# Mutating a minibinder against a DUF6306 protein

The target was a DUF6306 domain-containing protein from Pseudomonadaceae.

Target sequence: MNNNEREALIAAFNELLAAERAGAQVAAASLKEVQSEAQRSVLQQIHRGEADSCRRLRDCLLQMGAEPTRERGAFYEKCMAIPDLVERLKLVDRGQQWVIRKLEALLPQLGDPRLREEMEAVLVTHRDNSHDYAARAGQL

Starting binder: MDDDEFEQKFYDLLFELQENGKSEAAARKFLKFAKKNGNESQYYEAIMAIEFVFDEDVEDLLK

Computed backbone of the complex, before any changes:
Amino acid sequence: MNNNEREALIAAFNELLAAERAGAQVAAASLKEVQSEAQRSVLQQIHRGEADSCRRLRDCLLQMGAEPTRERGAFYEKCMAIPDLVERLKLVDRGQQWVIRKLEALLPQLGDPRLREEMEAVLVTHRDNSHDYAARAGQL
Amino acid sequence: MDDDEFEQKFYDLLFELQENGKSEAAARKFLKFAKKNGNESQYYEAIMAIEFVFDEDVEDLLK
């Protein structure tokens, strides 16, 4: 991997990490607002998945000798500006779908088997969580 | 501790941290619980929650 490809990969991992940090924080803050077991269950599942993904992305960045971002971008503020929890969760799921698309584009570029293993785990988690959200969305 | 008991206590401590603002006591209590009872991912979840509440790098704060 040449230096330009390495820097692009680091930037992609940090962009994903910032999004995952924002999503985890949205889920944790939203848990204070739940009005049903269905809402709580969906949010707890998303929170666990996004936090685990943050850990995996951080580990990948550290393996590459890069500094993991502590930024969360604008996604947190955008989500929390939606007062209705059901509507907020729709935006959260669009964020999960964005991560899926980014990982699907990124994975073919990962030659290192440890990086690939970590990012496949993130992808599977987001696919499962978005699928489960879609299956339960009408009942939230 | 079984998984349901862990999750209940984990979120109780998380909410306590959020309600008490920048409380080092609440943060250390949360981290101690997550370290003793959780896996690596759950411990990292606790660190991230504290960093969010403190809105700063807390690694030096929690050494």

Nothing was measured in a lab: every structure and every verdict on a mutation came from computational prediction.

## 1. Gln42Arg

Gln42Arg, in the binder's third helix, made essentially no predicted difference. The starting design could not be placed reliably on the target. In the mutant, Arg42 lay against target Arg48, where repulsion between the positive charges may have offset any gain from packing. The starting design remained the baseline, the best design so far.

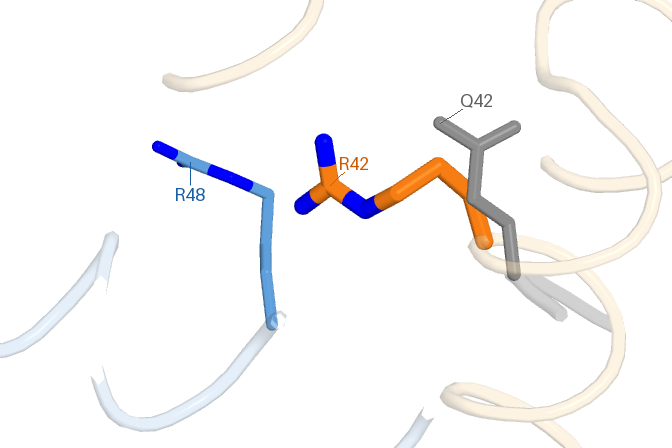
Gln42Arg, with the old side chain in gray, the new one in orange and target Arg48 in blue. Each close-up shows one of several predicted models, with close polar atoms joined by dashes; the text goes by what most predictions agree on, which may be fewer bonds.

## 2. Tyr44Glu + Met48Trp

The calculation disfavored Tyr44Glu + Met48Trp. On helix 3, an aromatic ring became an acid and a flexible side chain became a bulky ring. Neither design had a dependable pose, so contacts could not explain the loss.

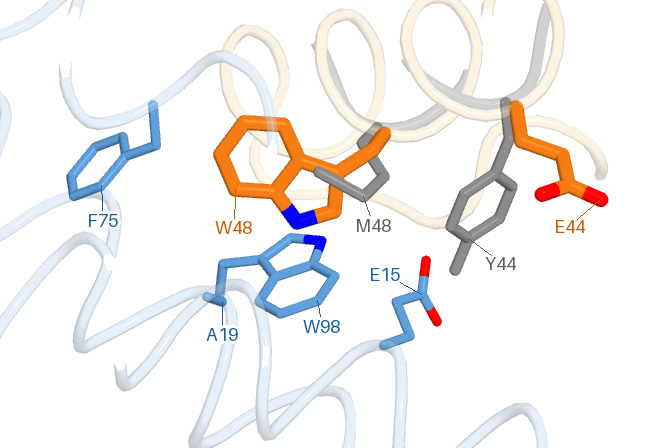
Tyr44Glu + Met48Trp near target Glu15, Ala19, Phe75 and Trp98, with the old binder overlaid on the new pose.

## 3. Ser41Tyr + Glu56Gln

Ser41Tyr + Glu56Gln had a negative predicted effect. The pair enlarged a small helix 3 residue and removed a charge from a binder loop. The binder's placement stayed uncertain, and both mutations were dropped.

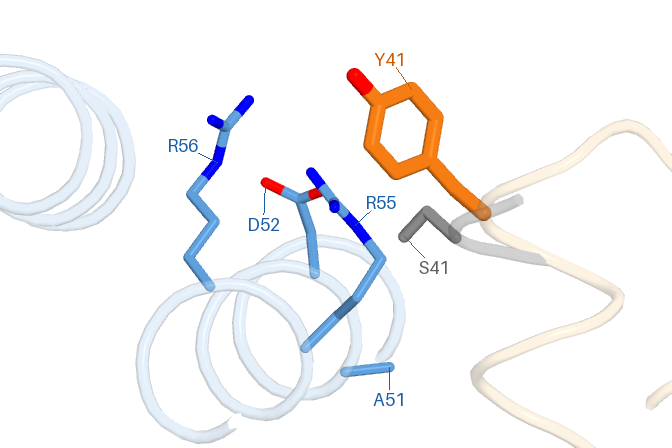
Ser41Tyr with target Ala51, Asp52, Arg55 and Arg56.

## 4. Ser41Ala + Phe52Gln

With Ser41Ala + Phe52Gln, the design was predicted to bind worse. Helix 3 lost a hydroxyl at one position and an aromatic ring at another. No reliable pose emerged, and either change could have been responsible.

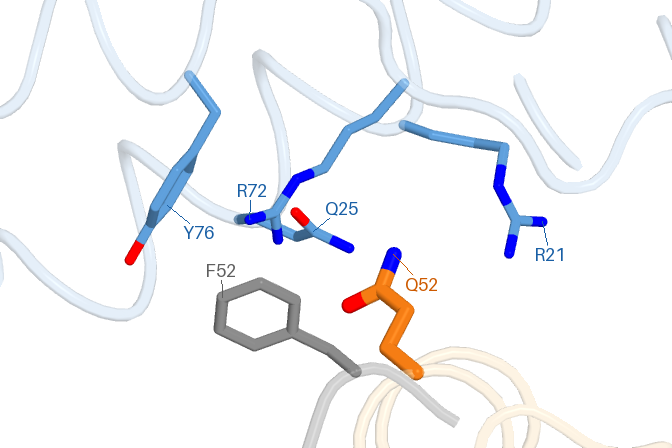
Phe52Gln with target Arg21, Gln25, Arg72 and Tyr76.

## 5. Phe15Trp + Tyr44Asp

Phe15Trp + Tyr44Asp was disfavored by the calculation. It put a larger ring on helix 1 and a short acid on helix 3, without yielding an interface definite enough to interpret.

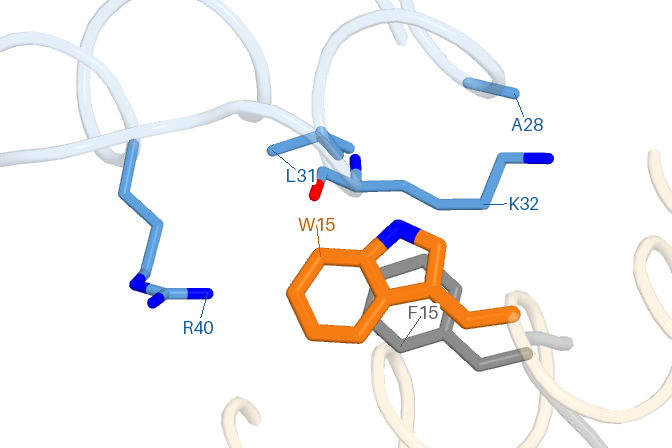
Phe15Trp with target Ala28, Leu31, Lys32 and Arg40.

## 6. Tyr44His

For Tyr44His alone, the predicted effect was negative. A smaller, more polar ring was apparently a poor substitute for tyrosine, though there were no trustworthy contacts to show why. The baseline was still the starting design.

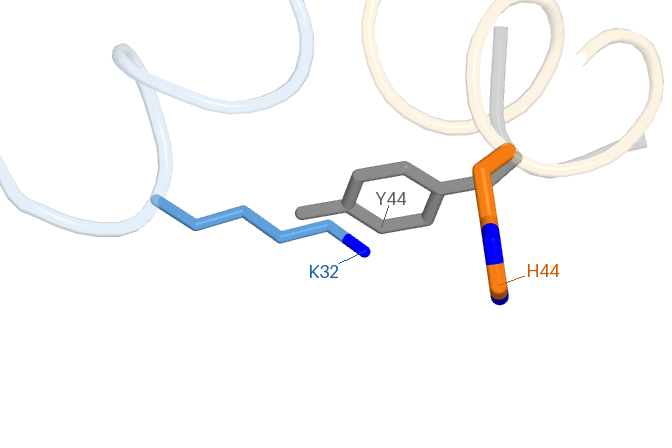
Tyr44His near target Lys32, with the old binder overlaid on the new pose.

## 7. Phe15Lys + Ser23Asn

Phe15Lys + Ser23Asn was favored by the calculation and became the baseline. The binder now adopted a defined pose, yet neither its Lys15, on helix 1, nor its Asn23, in a loop, touched the target consistently. The benefit may have been indirect: replacing a greasy ring with a charged side chain could make competing orientations less attractive, and asparagine often suits turns. Neither mutation was tested alone.

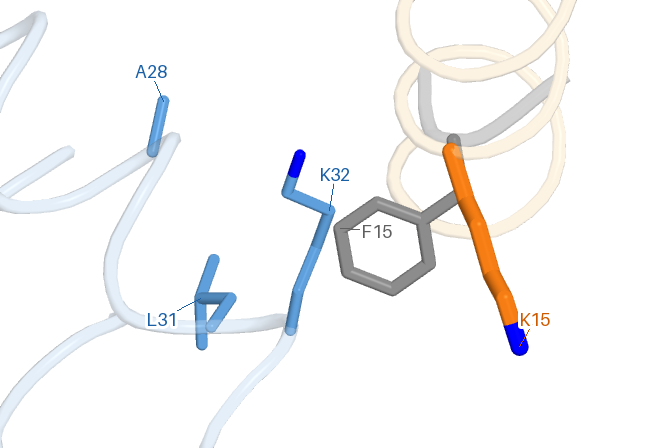
Phe15Lys with target Ala28, Leu31 and Lys32.

## 8. Ser41Gln + Met48Tyr

Adding Ser41Gln + Met48Tyr gave a design predicted to bind far worse. In the baseline, binder Ser41 hydrogen-bonded to target Asp52 and Arg55, while binder Met48 rested against target Ala51 and Cys54. The mutant lost its defined pose. Larger side chains may have crowded a spot where the binder and target helices came close.

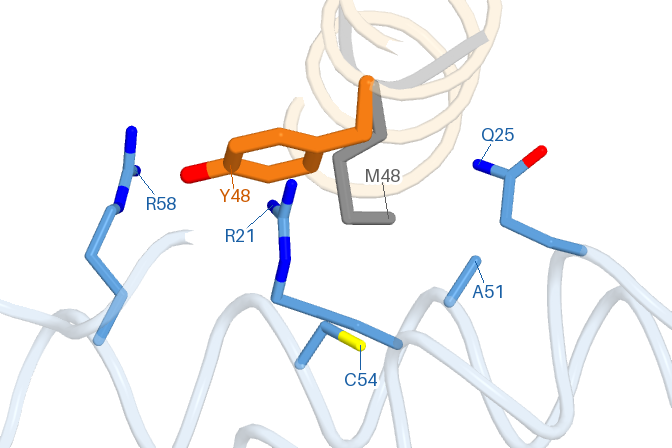
Met48Tyr overlaid on the earlier design's pose, with target Arg21, Gln25, Ala51, Cys54 and Arg58.

## 9. Tyr44Met + Met48Gln

Tyr44Met + Met48Gln had a strongly negative predicted effect. Binder Tyr44 had lain across target Cys54, Arg55 and Arg58, beside the patch covered by binder Met48. Without the ring, and with a polar amide in place of the original methionine, the binder could no longer be placed reliably. That suggested the two positions together formed a largely nonpolar anchor.

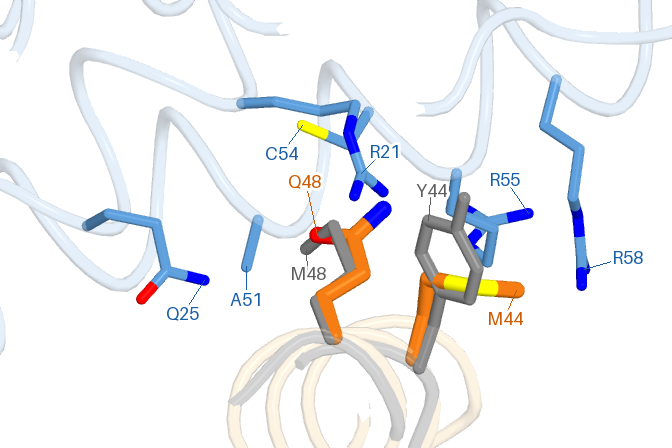
Tyr44Met + Met48Gln overlaid on the earlier design's pose, with target residues including Ala51, Cys54, Arg55 and Arg58.

## 10. Ser41His

The Ser41His mutant was predicted to bind worse. Serine's hydrogen bonds to target Asp52 and Arg55 gave way to an uncertain pose. Histidine can also form hydrogen bonds, so its size or geometry was the likelier problem.

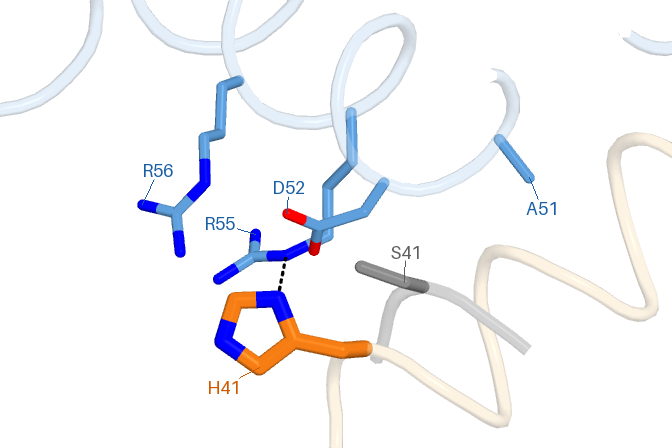
Ser41His with target Ala51, Asp52, Arg55 and Arg56.

## 11. Glu45Arg

Glu45Arg, on helix 3, was strongly favored by the calculation and joined the baseline. The glutamate had hydrogen-bonded to target His47 and packed against it and target Ala51. Arginine gave up the hydrogen bond but kept the packing and extended it to target Arg48. Elsewhere, binder Gln18 came to rest against target Lys32, while binder Ser41 retained only its hydrogen bond to target Asp52.

Simple charge matching would have argued against putting one arginine beside another. Arginines can stack, however, and the added packing or a small shift of the binder may have outweighed the repulsion. The contacts did not fully explain so large a gain.

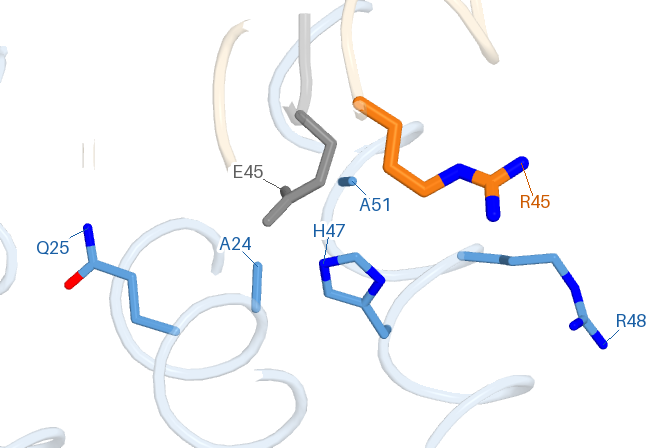
Glu45Arg with target Ala24, Gln25, His47, Arg48 and Ala51.

## 12. Tyr44Phe + Arg45Tyr

The predicted effect of Tyr44Phe + Arg45Tyr was negative. Binder Phe44 preserved the packing against target Cys54, Arg55 and Arg58. Binder Tyr45 still touched target His47 and Ala51, but traded target Arg48 for Ala24 and a hydrogen bond to Gln25.

Among other shifts, binder Ser41 regained its earlier contacts, but the salt bridge from binder Glu40 to target Arg55 disappeared, as did the packing of binder Gln18 against target Lys32. The losses may have outweighed the gains.

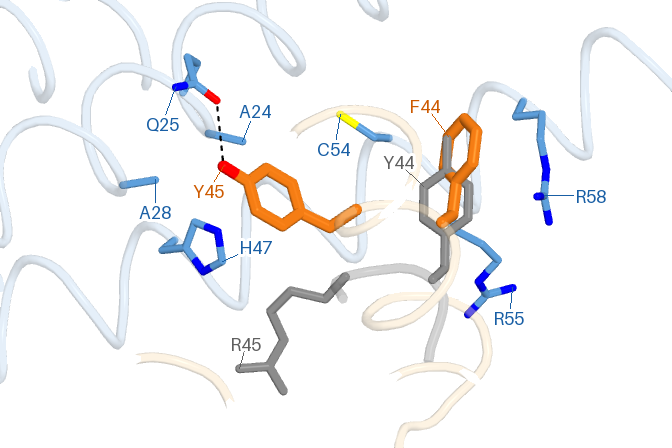
Tyr44Phe + Arg45Tyr with target residues including Ala24, Gln25, His47, Cys54, Arg55 and Arg58.

## 13. Ser41Pro + Arg45Gln

Ser41Pro + Arg45Gln was heavily disfavored by the calculation. Binder Gln45 kept arginine's packing partners and added a hydrogen bond to target His47. Binder Pro41 touched target Arg55 but could not replace serine's hydrogen bond to target Asp52, and neighboring binder Glu40 lost its salt bridge. Proline may have distorted this part of helix 3, although the trial did not separate the two mutations.

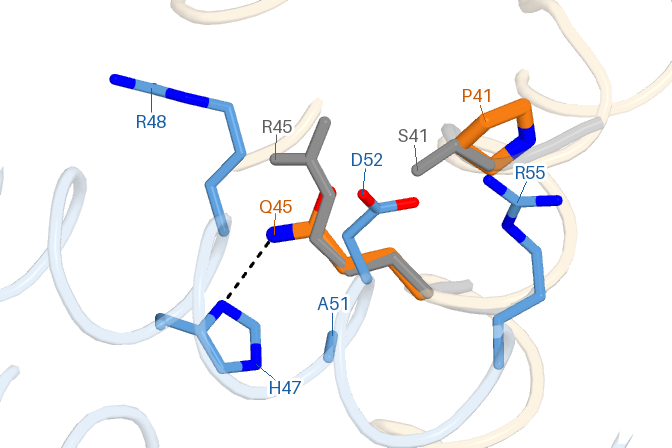
Ser41Pro + Arg45Gln with target His47, Arg48, Ala51, Asp52 and Arg55.

## 14. Tyr44Phe

With Tyr44Phe alone, the design was predicted to bind far worse. Removing just the hydroxyl from the ring that covered target Cys54, Arg55 and Arg58 left no dependable pose. The contacts offered no explanation: the tyrosine had shown no hydrogen bond to the target, and phenylalanine had packed in the same place in trial 12. Its effect apparently depended on the residue next to it.

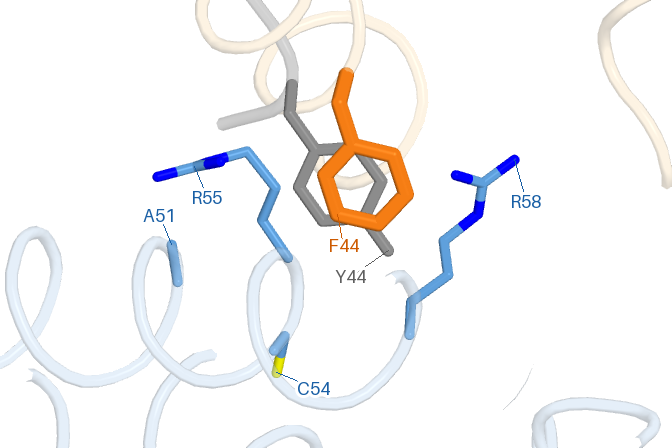
Tyr44Phe with target Ala51, Cys54, Arg55 and Arg58.

## 15. Met48Leu + Ala49Asp

Met48Leu + Ala49Asp had a positive predicted effect, and both mutations were carried forward. Binder Leu48 covered target Ala51 and Cys54 as methionine had. Binder Ala49 had made no lasting contact, whereas Asp49 hydrogen-bonded to target His47.

The binder also gained salt bridges from Glu51 to target Arg21 and from Glu59 to target Arg58. Its Phe52 left target Tyr76 and picked up target Ala24, while its Phe10 drew back from target His47. Keeping the nonpolar patch covered while adding a polar bond beside it plausibly improved the fit, but neither mutation could be credited alone.

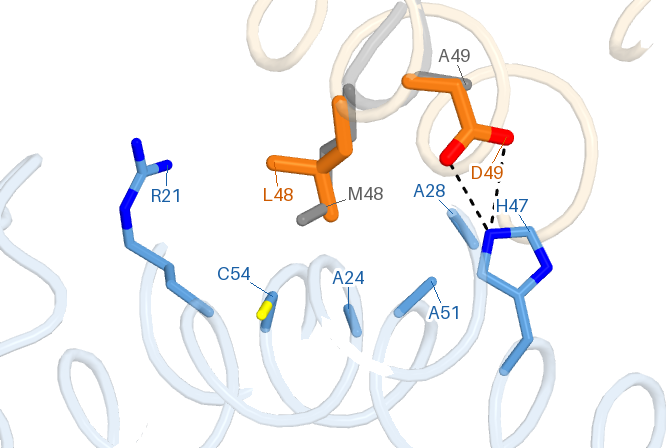
Met48Leu + Ala49Asp with target Arg21, Ala24, Ala28, His47, Ala51 and Cys54.

## 16. Phe10Tyr + Phe52Gln

Phe10Tyr + Phe52Gln left predicted binding about the same, so the baseline stood. Either ring at binder position 10 only grazed target His47. Binder Gln52 lost phenylalanine's contact with target Ala24, but stayed against target Gln25 and hydrogen-bonded to its backbone. Binder Glu7 gained contact with target Arg48, while binder Glu59 lost its salt bridge. These exchanges seemed to cancel.

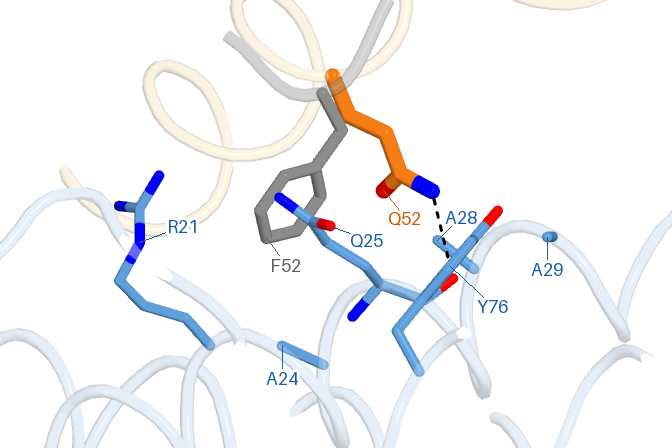
Phe52Gln with target Arg21, Ala24, Gln25, Ala28, Ala29 and Tyr76.

## What the target wanted from a binder

The best design came from trial 15 and carried Phe15Lys + Ser23Asn + Glu45Arg + Met48Leu + Ala49Asp. It was predicted to bind far better than the start, with a confidently modelled interface.

Final binder: MDDDEFEQKFYDLLKELQENGKNEAAARKFLKFAKKNGNESQYYRAILDIEFVFDEDVEDLLK

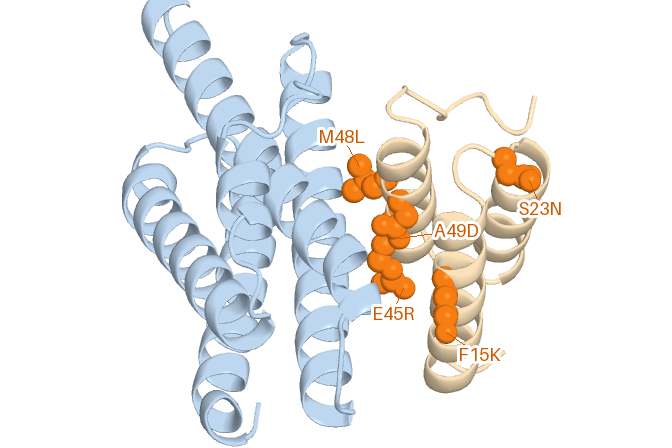
The final complex, with the target in pale blue, the binder in pale orange and side chains that differ from the start as orange spheres.

The predictions favored an interface carried mainly by binder helix 3. At its center, they preferred tyrosine at position 44 against target Cys54, Arg55 and Arg58, and arginine at 45 against target His47, Arg48 and Ala51. Position 48 did best in designs with a nonpolar, nonaromatic side chain, leucine or methionine, over target Ala51 and Cys54.

Around that center, the favored design placed short hydrogen-bonding side chains: binder Ser41 for target Asp52, and binder Asp49 for target His47. The binder's acidic Glu40, Glu51 and Glu59 paired with target Arg55, Arg21 and Arg58, respectively. From binder helix 1, Tyr11 engaged target Leu31, Gln44 and His47, and Gln18 engaged target Ala28 and Lys32. Those glutamates and helix 1 residues were never mutated, so their importance was untested. Binder positions 10 and 52 tolerated a joint change.

The calculation argued most clearly against replacing binder Tyr44, even with phenylalanine, or putting histidine in place of binder Ser41. Every other substitution at 41, and aromatic or polar residues at 48, also appeared in disfavored designs, though always with a second mutation. Charge alone was an unreliable guide: on this arginine-rich surface, the largest predicted gain came from turning a binder glutamate into another arginine.